User: The target is an immunity protein 35 domain-containing protein from Kribbella.

Target sequence: MRLTDARAAAATFLESIEPPGEPLRLATDDEHVADVGWAWVFAWSTAQWFDTGEGHPPLGGGPIVVVKSTRDTWMLGSATPYEEQLKVYAAERGLEHTDPGAEAATELAAWLTAQGPVTVTPADLATWRRRDVGDWWLFEMPGITDTMFLVGEAVVYEFHPSRMSVDEALAAAGGTG

Starting minibinder: MSLPEEYYRRFMEAAARMRSRKELLEAARRIVDESGIEDPETKEKIALSLIAIPPPGVPLKEWIRLQR

Co-folded model of the target and the binder:
Amino acid sequence: MRLTDARAAAATFLESIEPPGEPLRLATDDEHVADVGWAWVFAWSTAQWFDTGEGHPPLGGGPIVVVKSTRDTWMLGSATPYEEQLKVYAAERGLEHTDPGAEAATELAAWLTAQGPVTVTPADLATWRRRDVGDWWLFEMPGITDTMFLVGEAVVYEFHPSRMSVDEALAAAGGTG
Amino acid sequence: MSLPEEYYRRFMEAAARMRSRKELLEAARRIVDESGIEDPETKEKIALSLIAIPPPGVPLKEWIRLQR
Repeated sequence: MRLTDARAAAATFLESIEPPGEPLRLATDDEHVADVGWAWVFAWSTAQWFDTGEGHPPLGGGPIVVVKSTRDTWMLGSATPYEEQLKVYAAERGLEHTDPGAEAATELAAWLTAQGPVTVTPADLATWRRRDVGDWWLFEMPGITDTMFLVGEAVVYEFHPSRMSVDEALAAAGGTG
Repeated sequence: MSLPEEYYRRFMEAAARMRSRKELLEAARRIVDESGIEDPETKEKIALSLIAIPPPGVPLKEWIRLQR
């Protein structure tokens, strides 16, 4: 499940718990979304908090979890450490071995295989530095290669950080879809 | 029973510098105590709600790790 699909599931969940007259919203910035490998996790608050920066976040609960394989969706409770709750859920369902960005690594490996004469597997990318940048995963080719990849939904955008910043690459990649 | 906005702001400013769940809960409980709310169950619910959502400027991944 990609971030866009998971965000839709989390938004539907928020709508289901929204009190009358108090609109709830997911955080829209990438810093308030987490990929824990087997799930996406979303921060949320009231629409007023996000629109105006005034007031306070709602009382009641913690971040929303969306499981990538099942679309199961729930809100974390702050009475127990979040990482412990996530570990228990994953252990009960055999999800502990899912790496962050694994879907993106699979897509990048397939794309690289299509570009060159050699087959690239997701295991070949295991040492590549990677980070979540929202609807994209950023991969750094190892060594002194001046090469990075943005991996989105069925899209790979190659760029050279010496010539184009990550922000410039994100703008360019969004224009290719 | 809600916490006055000034206490939320005080907690959020302090929380950005906390390094553990223990520190977060202690700070949240102090803020709730100072607010004058007396019912113990209500005080604990509010304290737990304060530590539920990351303060502005704190990435969610770091907030999850902080609460180990």

All structures and binding effects here come from a computer model, not from measurement.

What does the binder edit I51L do?

Expert: It comes out behind in the prediction. Ile51, in helix 3, only grazes target Ser78 and Tyr82. Leucine gains a backbone hydrogen bond to Tyr82, but the binder loses those to target Ser78 and His32, which may outweigh it.

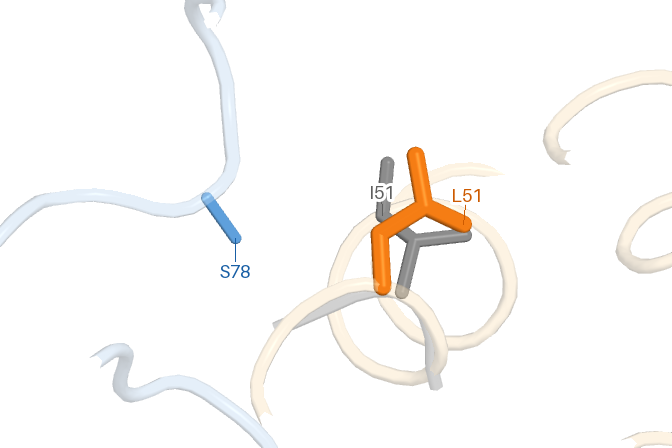
I51L near target Ser78, with the old side chain gray, the new one orange and the target blue. Here and below, any dashes link polar atoms that lie close in one sampled model; some don't hold up in repeat predictions, and the text doesn't count them.

User: What about I53Y?

Expert: The modelled interface improves. Ile53, in the loop after helix 3, rests against target Trp44. Tyrosine keeps that contact and also reaches target His32, Ala43 and Pro57. Its broad ring probably fills this ring-lined patch better, although binder Glu5 and Pro54 lose contacts. I53Y enters the baseline.

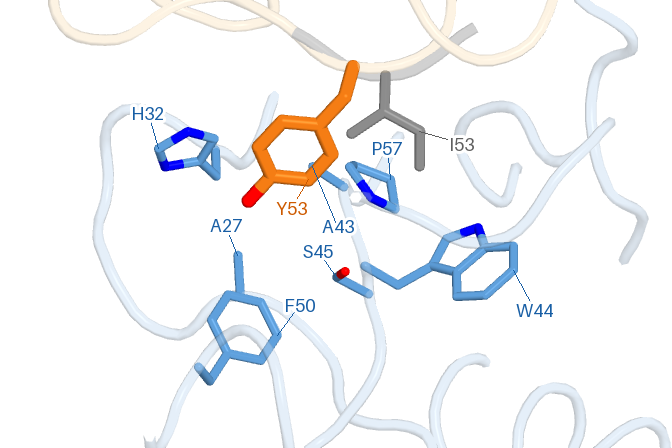
I53Y among target His32, Ala43, Trp44 and Pro57.

User: And S49A?

Expert: Computed binding is about level, so the baseline stays. Ser49, in helix 3, touches target Leu59 and hydrogen-bonds to the backbone of target Gly60. Alanine keeps only the Leu59 contact, suggesting the hydroxyl is dispensable.

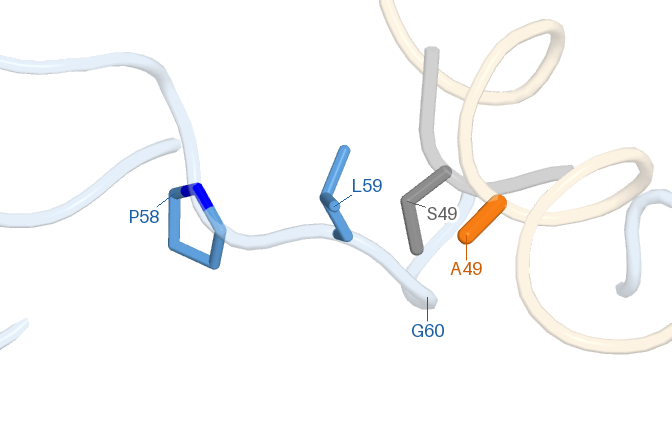
S49A beside target Pro58, Leu59 and Gly60.

User: How does R21K+A52F fare?

Expert: It ranks far lower, and the model cannot place the binder reliably. In the baseline, Arg21 in helix 2 hydrogen-bonds to the backbone of target Ser78 and Ala79, while Ala52 in helix 3 bonds through its backbone to target Tyr82. Lysine offers fewer hydrogen-bond donors and phenylalanine may be too bulky, but either could be responsible.

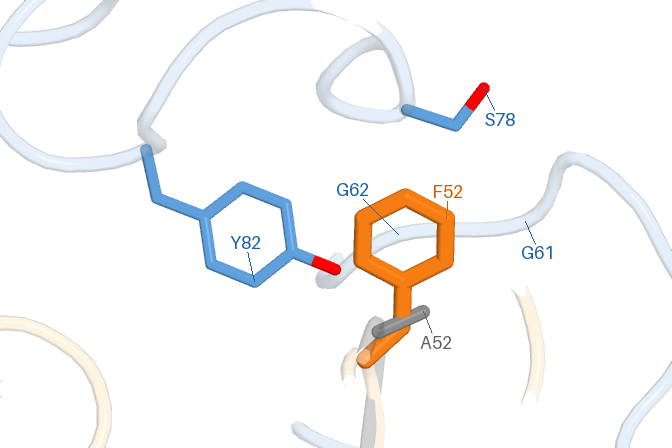
A52F near target Gly61, Gly62, Ser78 and Tyr82.

User: What happens with S2Q+R21Y?

Expert: Computed binding goes up, and both edits join the baseline. Ser2, near the N-terminus, skims target His56, and glutamine makes no lasting contact. Tyr21 keeps arginine's hydrogen bonds and its contact with target Pro81, adds a bond to the backbone of target Thr80, and lies along that loop. Tyrosine looks the likelier contributor, though neither edit is tested alone.

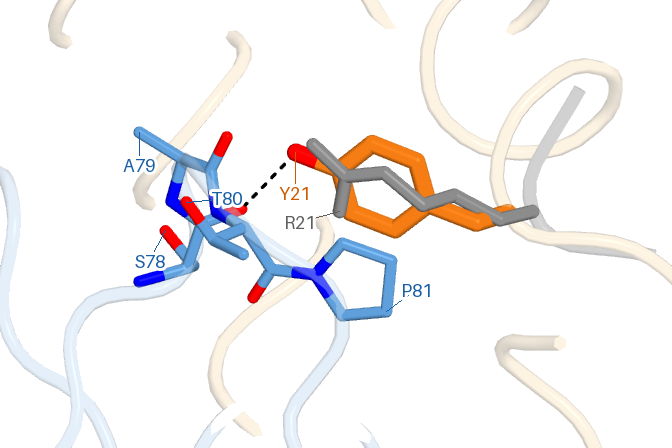
R21Y beside target Ser78, Ala79, Thr80 and Pro81.

User: What does P59L+L60I give?

Expert: The modelled interface deteriorates. Binder loop position 59 touches target Glu31 as either residue. Leu60, in helix 4, nestles among target His32, Val33, Ala34, Val41, Phe42, Ala43 and Pro63, whereas isoleucine misses Val41, Phe42 and Ala43. Branching nearer the backbone may fit this hydrophobic pocket poorly, though losing the rigid proline could also matter.

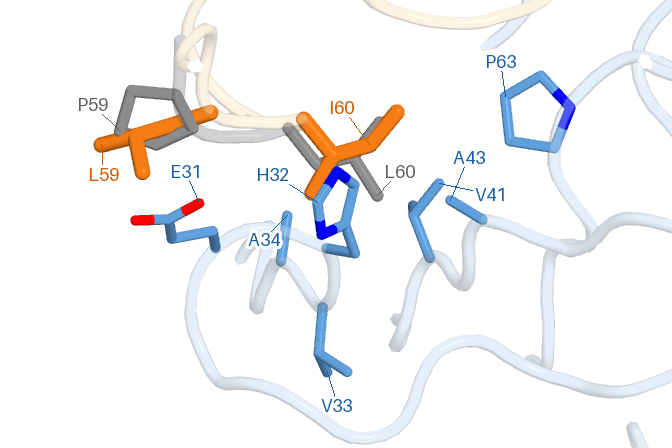
P59L+L60I with target Glu31, His32, Val41 and Ala43.

User: And S49W+I64R?

Expert: This variant falls far behind in the prediction, with no dependable bound arrangement. Ser49 lies against target Leu59, and Ile64 in helix 4 against target Val41, Tyr82 and Glu83. Tryptophan may crowd the first site and arginine brings charge into the largely nonpolar second, but their effects cannot be separated.

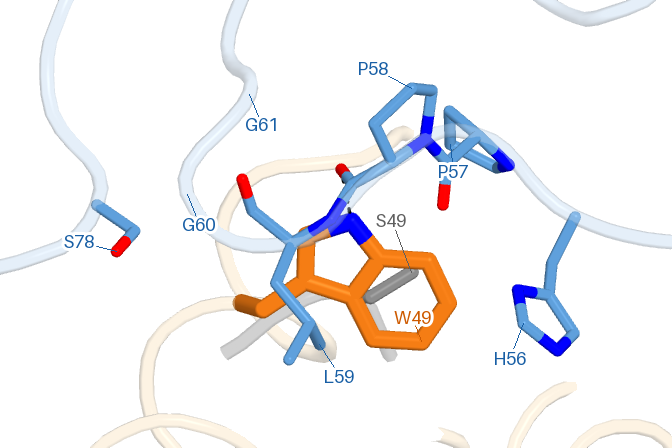
S49W near target Leu59, Gly60 and Gly61.

User: What about S49A+I51L?

Expert: The pair comes out ahead in the prediction and is carried forward. Ala49 keeps serine's contact with target Leu59 and adds a backbone-to-backbone hydrogen bond with target Gly60, which binder Ala52 now touches too. Leu51 only brushes target Ser78, where isoleucine sat more firmly. Elsewhere, binder Met1 reaches target Leu59 and binder Glu5 bonds to target Gly55. Helix 3 may seat better. Neither edit helps alone on earlier baselines, so the gain seems to depend on the pairing or the intervening edits.

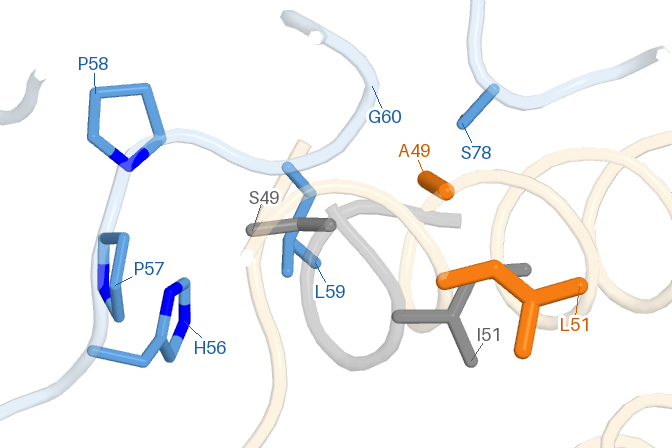
S49A+I51L near target Leu59, Gly60 and Ser78.

User: How does I64F do?

Expert: Computed binding drops sharply, and the binder's position becomes uncertain. Ile64 fits against target Val41, Tyr82 and Glu83, with a backbone hydrogen bond to Glu83. Phenylalanine is also hydrophobic, so its size or flat shape is the probable obstacle.

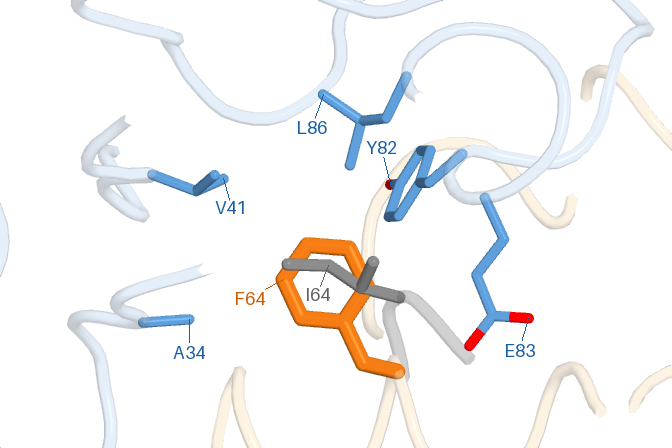
I64F among target Val41, Tyr82, Glu83 and Leu86.

User: And I64E?

Expert: It ranks far lower, also without a trustworthy placement. Glutamate would put negative charge where isoleucine meets target Val41 and Tyr82, right beside the acidic target Glu83. The site appears selective for both shape and nonpolar character.

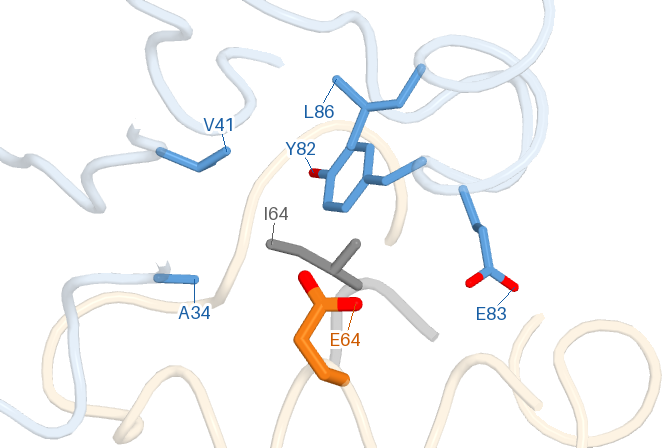
I64E, overlaid on the baseline's pose, near target Val41, Tyr82 and Glu83.

User: What comes of L3E+L48Q?

Expert: The modelled interface deteriorates badly. Leu3, in the N-terminal loop, has a backbone hydrogen bond to target His56, while glutamate makes no stable contact. Leu48, in helix 3, bonds through its backbone to target Ser78 and leans on target Ala79, while glutamine hardly reaches either. These leucines may help position the backbone, though their shares are unknown.

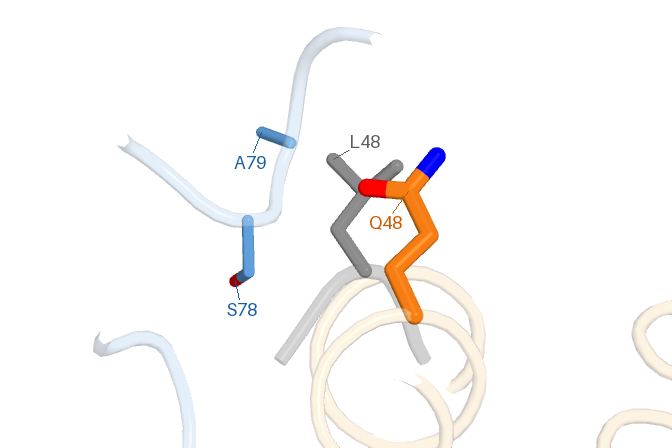
L48Q beside target Ser78 and Ala79.

User: What about E5D?

Expert: Computed binding goes down. Glu5, in helix 1, touches target Glu54 and Gly55 and hydrogen-bonds to the Gly55 backbone. The shorter aspartate keeps Gly55 but loses Glu54, and helix 3 loses its contacts with target Gly60. Reach seems to matter, since the charge is unchanged.

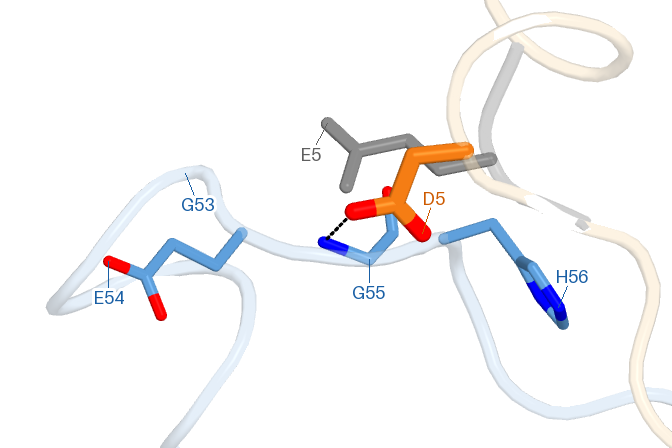
E5D beside target Gly53, Glu54, Gly55 and His56.

User: And E5F+Y21H?

Expert: This variant ranks lower. Phe5 touches target Gly53 instead of Glu54 and Gly55, and its side chain cannot hydrogen-bond. Tyr21 holds only target Pro81 in this baseline, while histidine adds target Ser78, Ala79 and Thr80. Those gains may be outweighed by the losses at position 5 and at target Gly60, but neither edit is isolated.

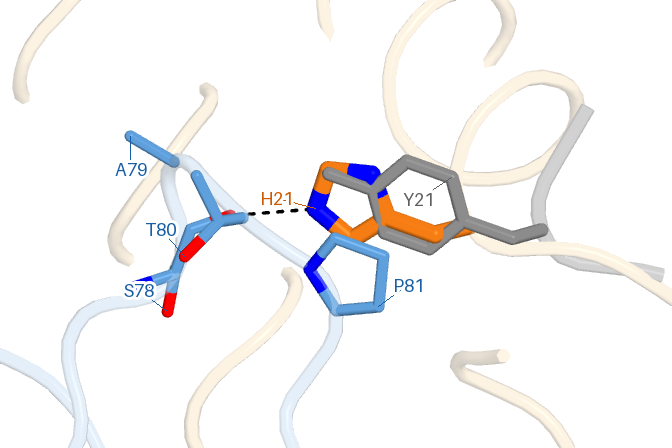
Y21H beside target Ser78, Ala79, Thr80 and Pro81.

User: How does I64E+R68K fare?

Expert: It lands far behind in the prediction, with no convincing complex. Besides Ile64's nonpolar contacts, it puts at stake the salt bridge from the binder's C-terminal Arg68 to target Glu84. I64E alone has a similar effect, so this says little about lysine beyond its providing no rescue.

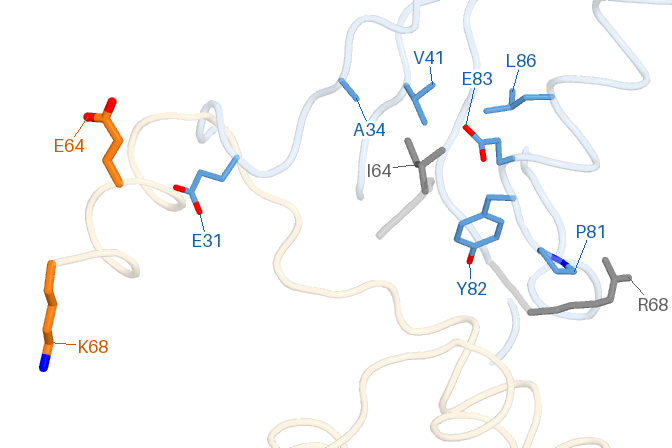
I64E+R68K, overlaid on the baseline's pose, near target Val41, Tyr82 and Glu83.

User: What does Q2V do?

Expert: The ranking is essentially unchanged, and Gln2 stays. Both residues only skim target His56 and Leu59, so this position probably contributes little. Binder Tyr21 gains a bond to target Thr80, while the contacts with target Gly60 disappear.

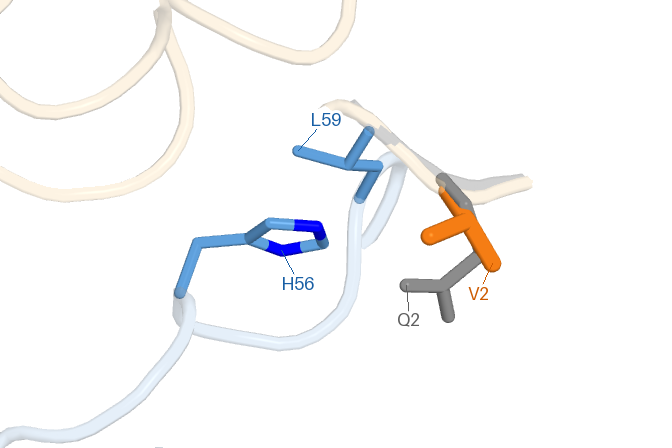
Q2V near target His56 and Leu59.

User: And A52K+Y53K?

Expert: Computed binding falls steeply, leaving no credible bound position. In the baseline, Ala52 sits against target Gly60, and Tyr53 against target His32, Ala43, Trp44, Trp49 and Pro57. Long, charged lysines plausibly overfill the first spot and sacrifice ring packing at the second, and either might suffice.

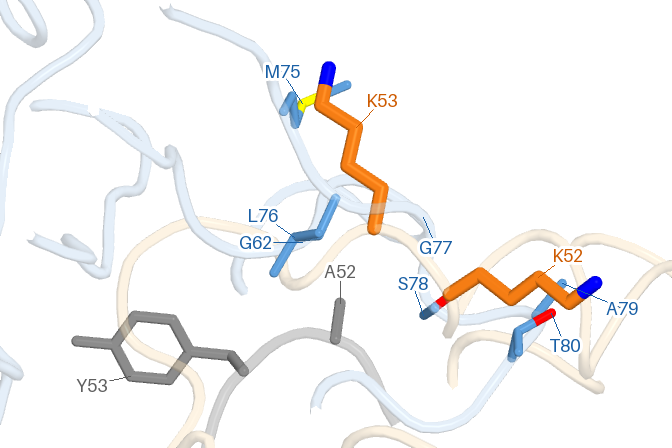
A52K+Y53K, overlaid on the baseline's pose, near target Gly62, Leu76, Gly77 and Ser78.

User: What about L50W?

Expert: It ranks much lower. Leu50, in helix 3, has only slight contact with target Leu59, and tryptophan equally little with target Pro57. Yet binder Met1, Tyr21 and Leu48 lose their contacts with target Leu59, Pro81 and Ser78, respectively. The large ring may disturb the binder's own packing.

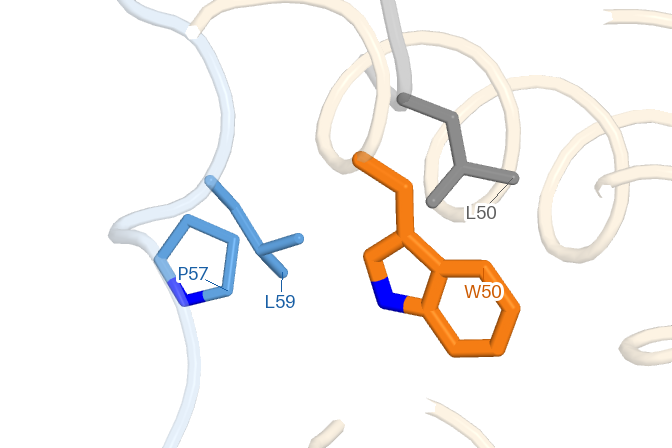
L50W near target Pro57 and Leu59.

User: And L50I?

Expert: It comes out behind in the prediction. Isoleucine grazes target Leu59 just as leucine does. Binder Pro54 gains target His32 and Ala43, while binder Tyr21 loses target Pro81. These contacts do not clearly explain the result, but leucine's shape may suit the helix better.

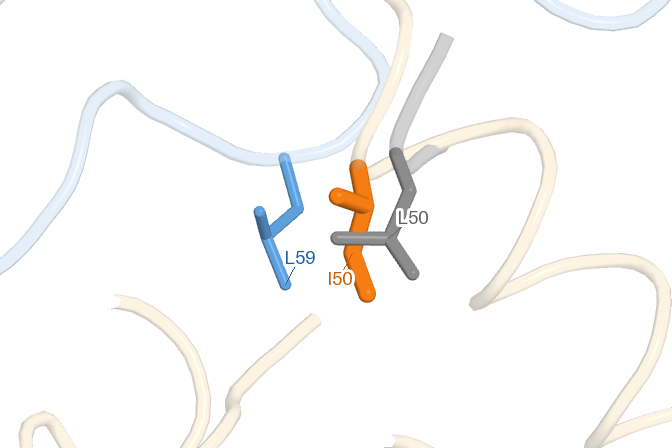
L50I beside target Leu59.

User: Which design is best overall, and what does this target want?

Expert: The best carries S2Q+R21Y+S49A+I51L+I53Y. It ranks far higher than the start, with a confidently predicted interface.

Final sequence: MQLPEEYYRRFMEAAARMRSYKELLEAARRIVDESGIEDPETKEKIALALLAYPPPGVPLKEWIRLQR

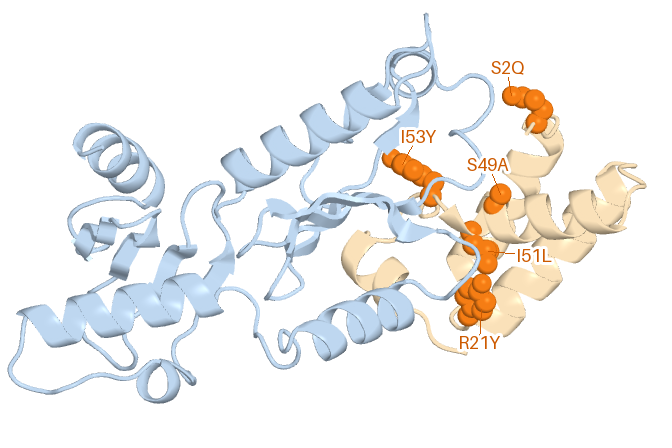
The final complex, with the target pale blue, the binder pale orange and side chains that differ from the start as orange spheres.

The predictions favor well-fitted, largely nonpolar anchors on the binder: an aromatic Tyr53 against target His32, Trp44 and Pro57, Leu60 in the pocket around target Val41 and Ala43, and Ile64 beside target Tyr82. They favor small residues at binder positions 49 and 52, near target Leu59 and Gly60, with Ala49 accompanied by Leu51, and leucine kept at 50. At the edges, they favor Glu5 reaching target Gly55 and, on evidence from paired edits only, Tyr21 against target Pro81 and leucines at 3 and 48. Binder position 2 appears tolerant.

The predictions disfavor phenylalanine or glutamate at 64, tryptophan or isoleucine at 50, and a shorter acid at 5. Combinations that put bulk at 49 or 52, or charge at 53, also rank far lower.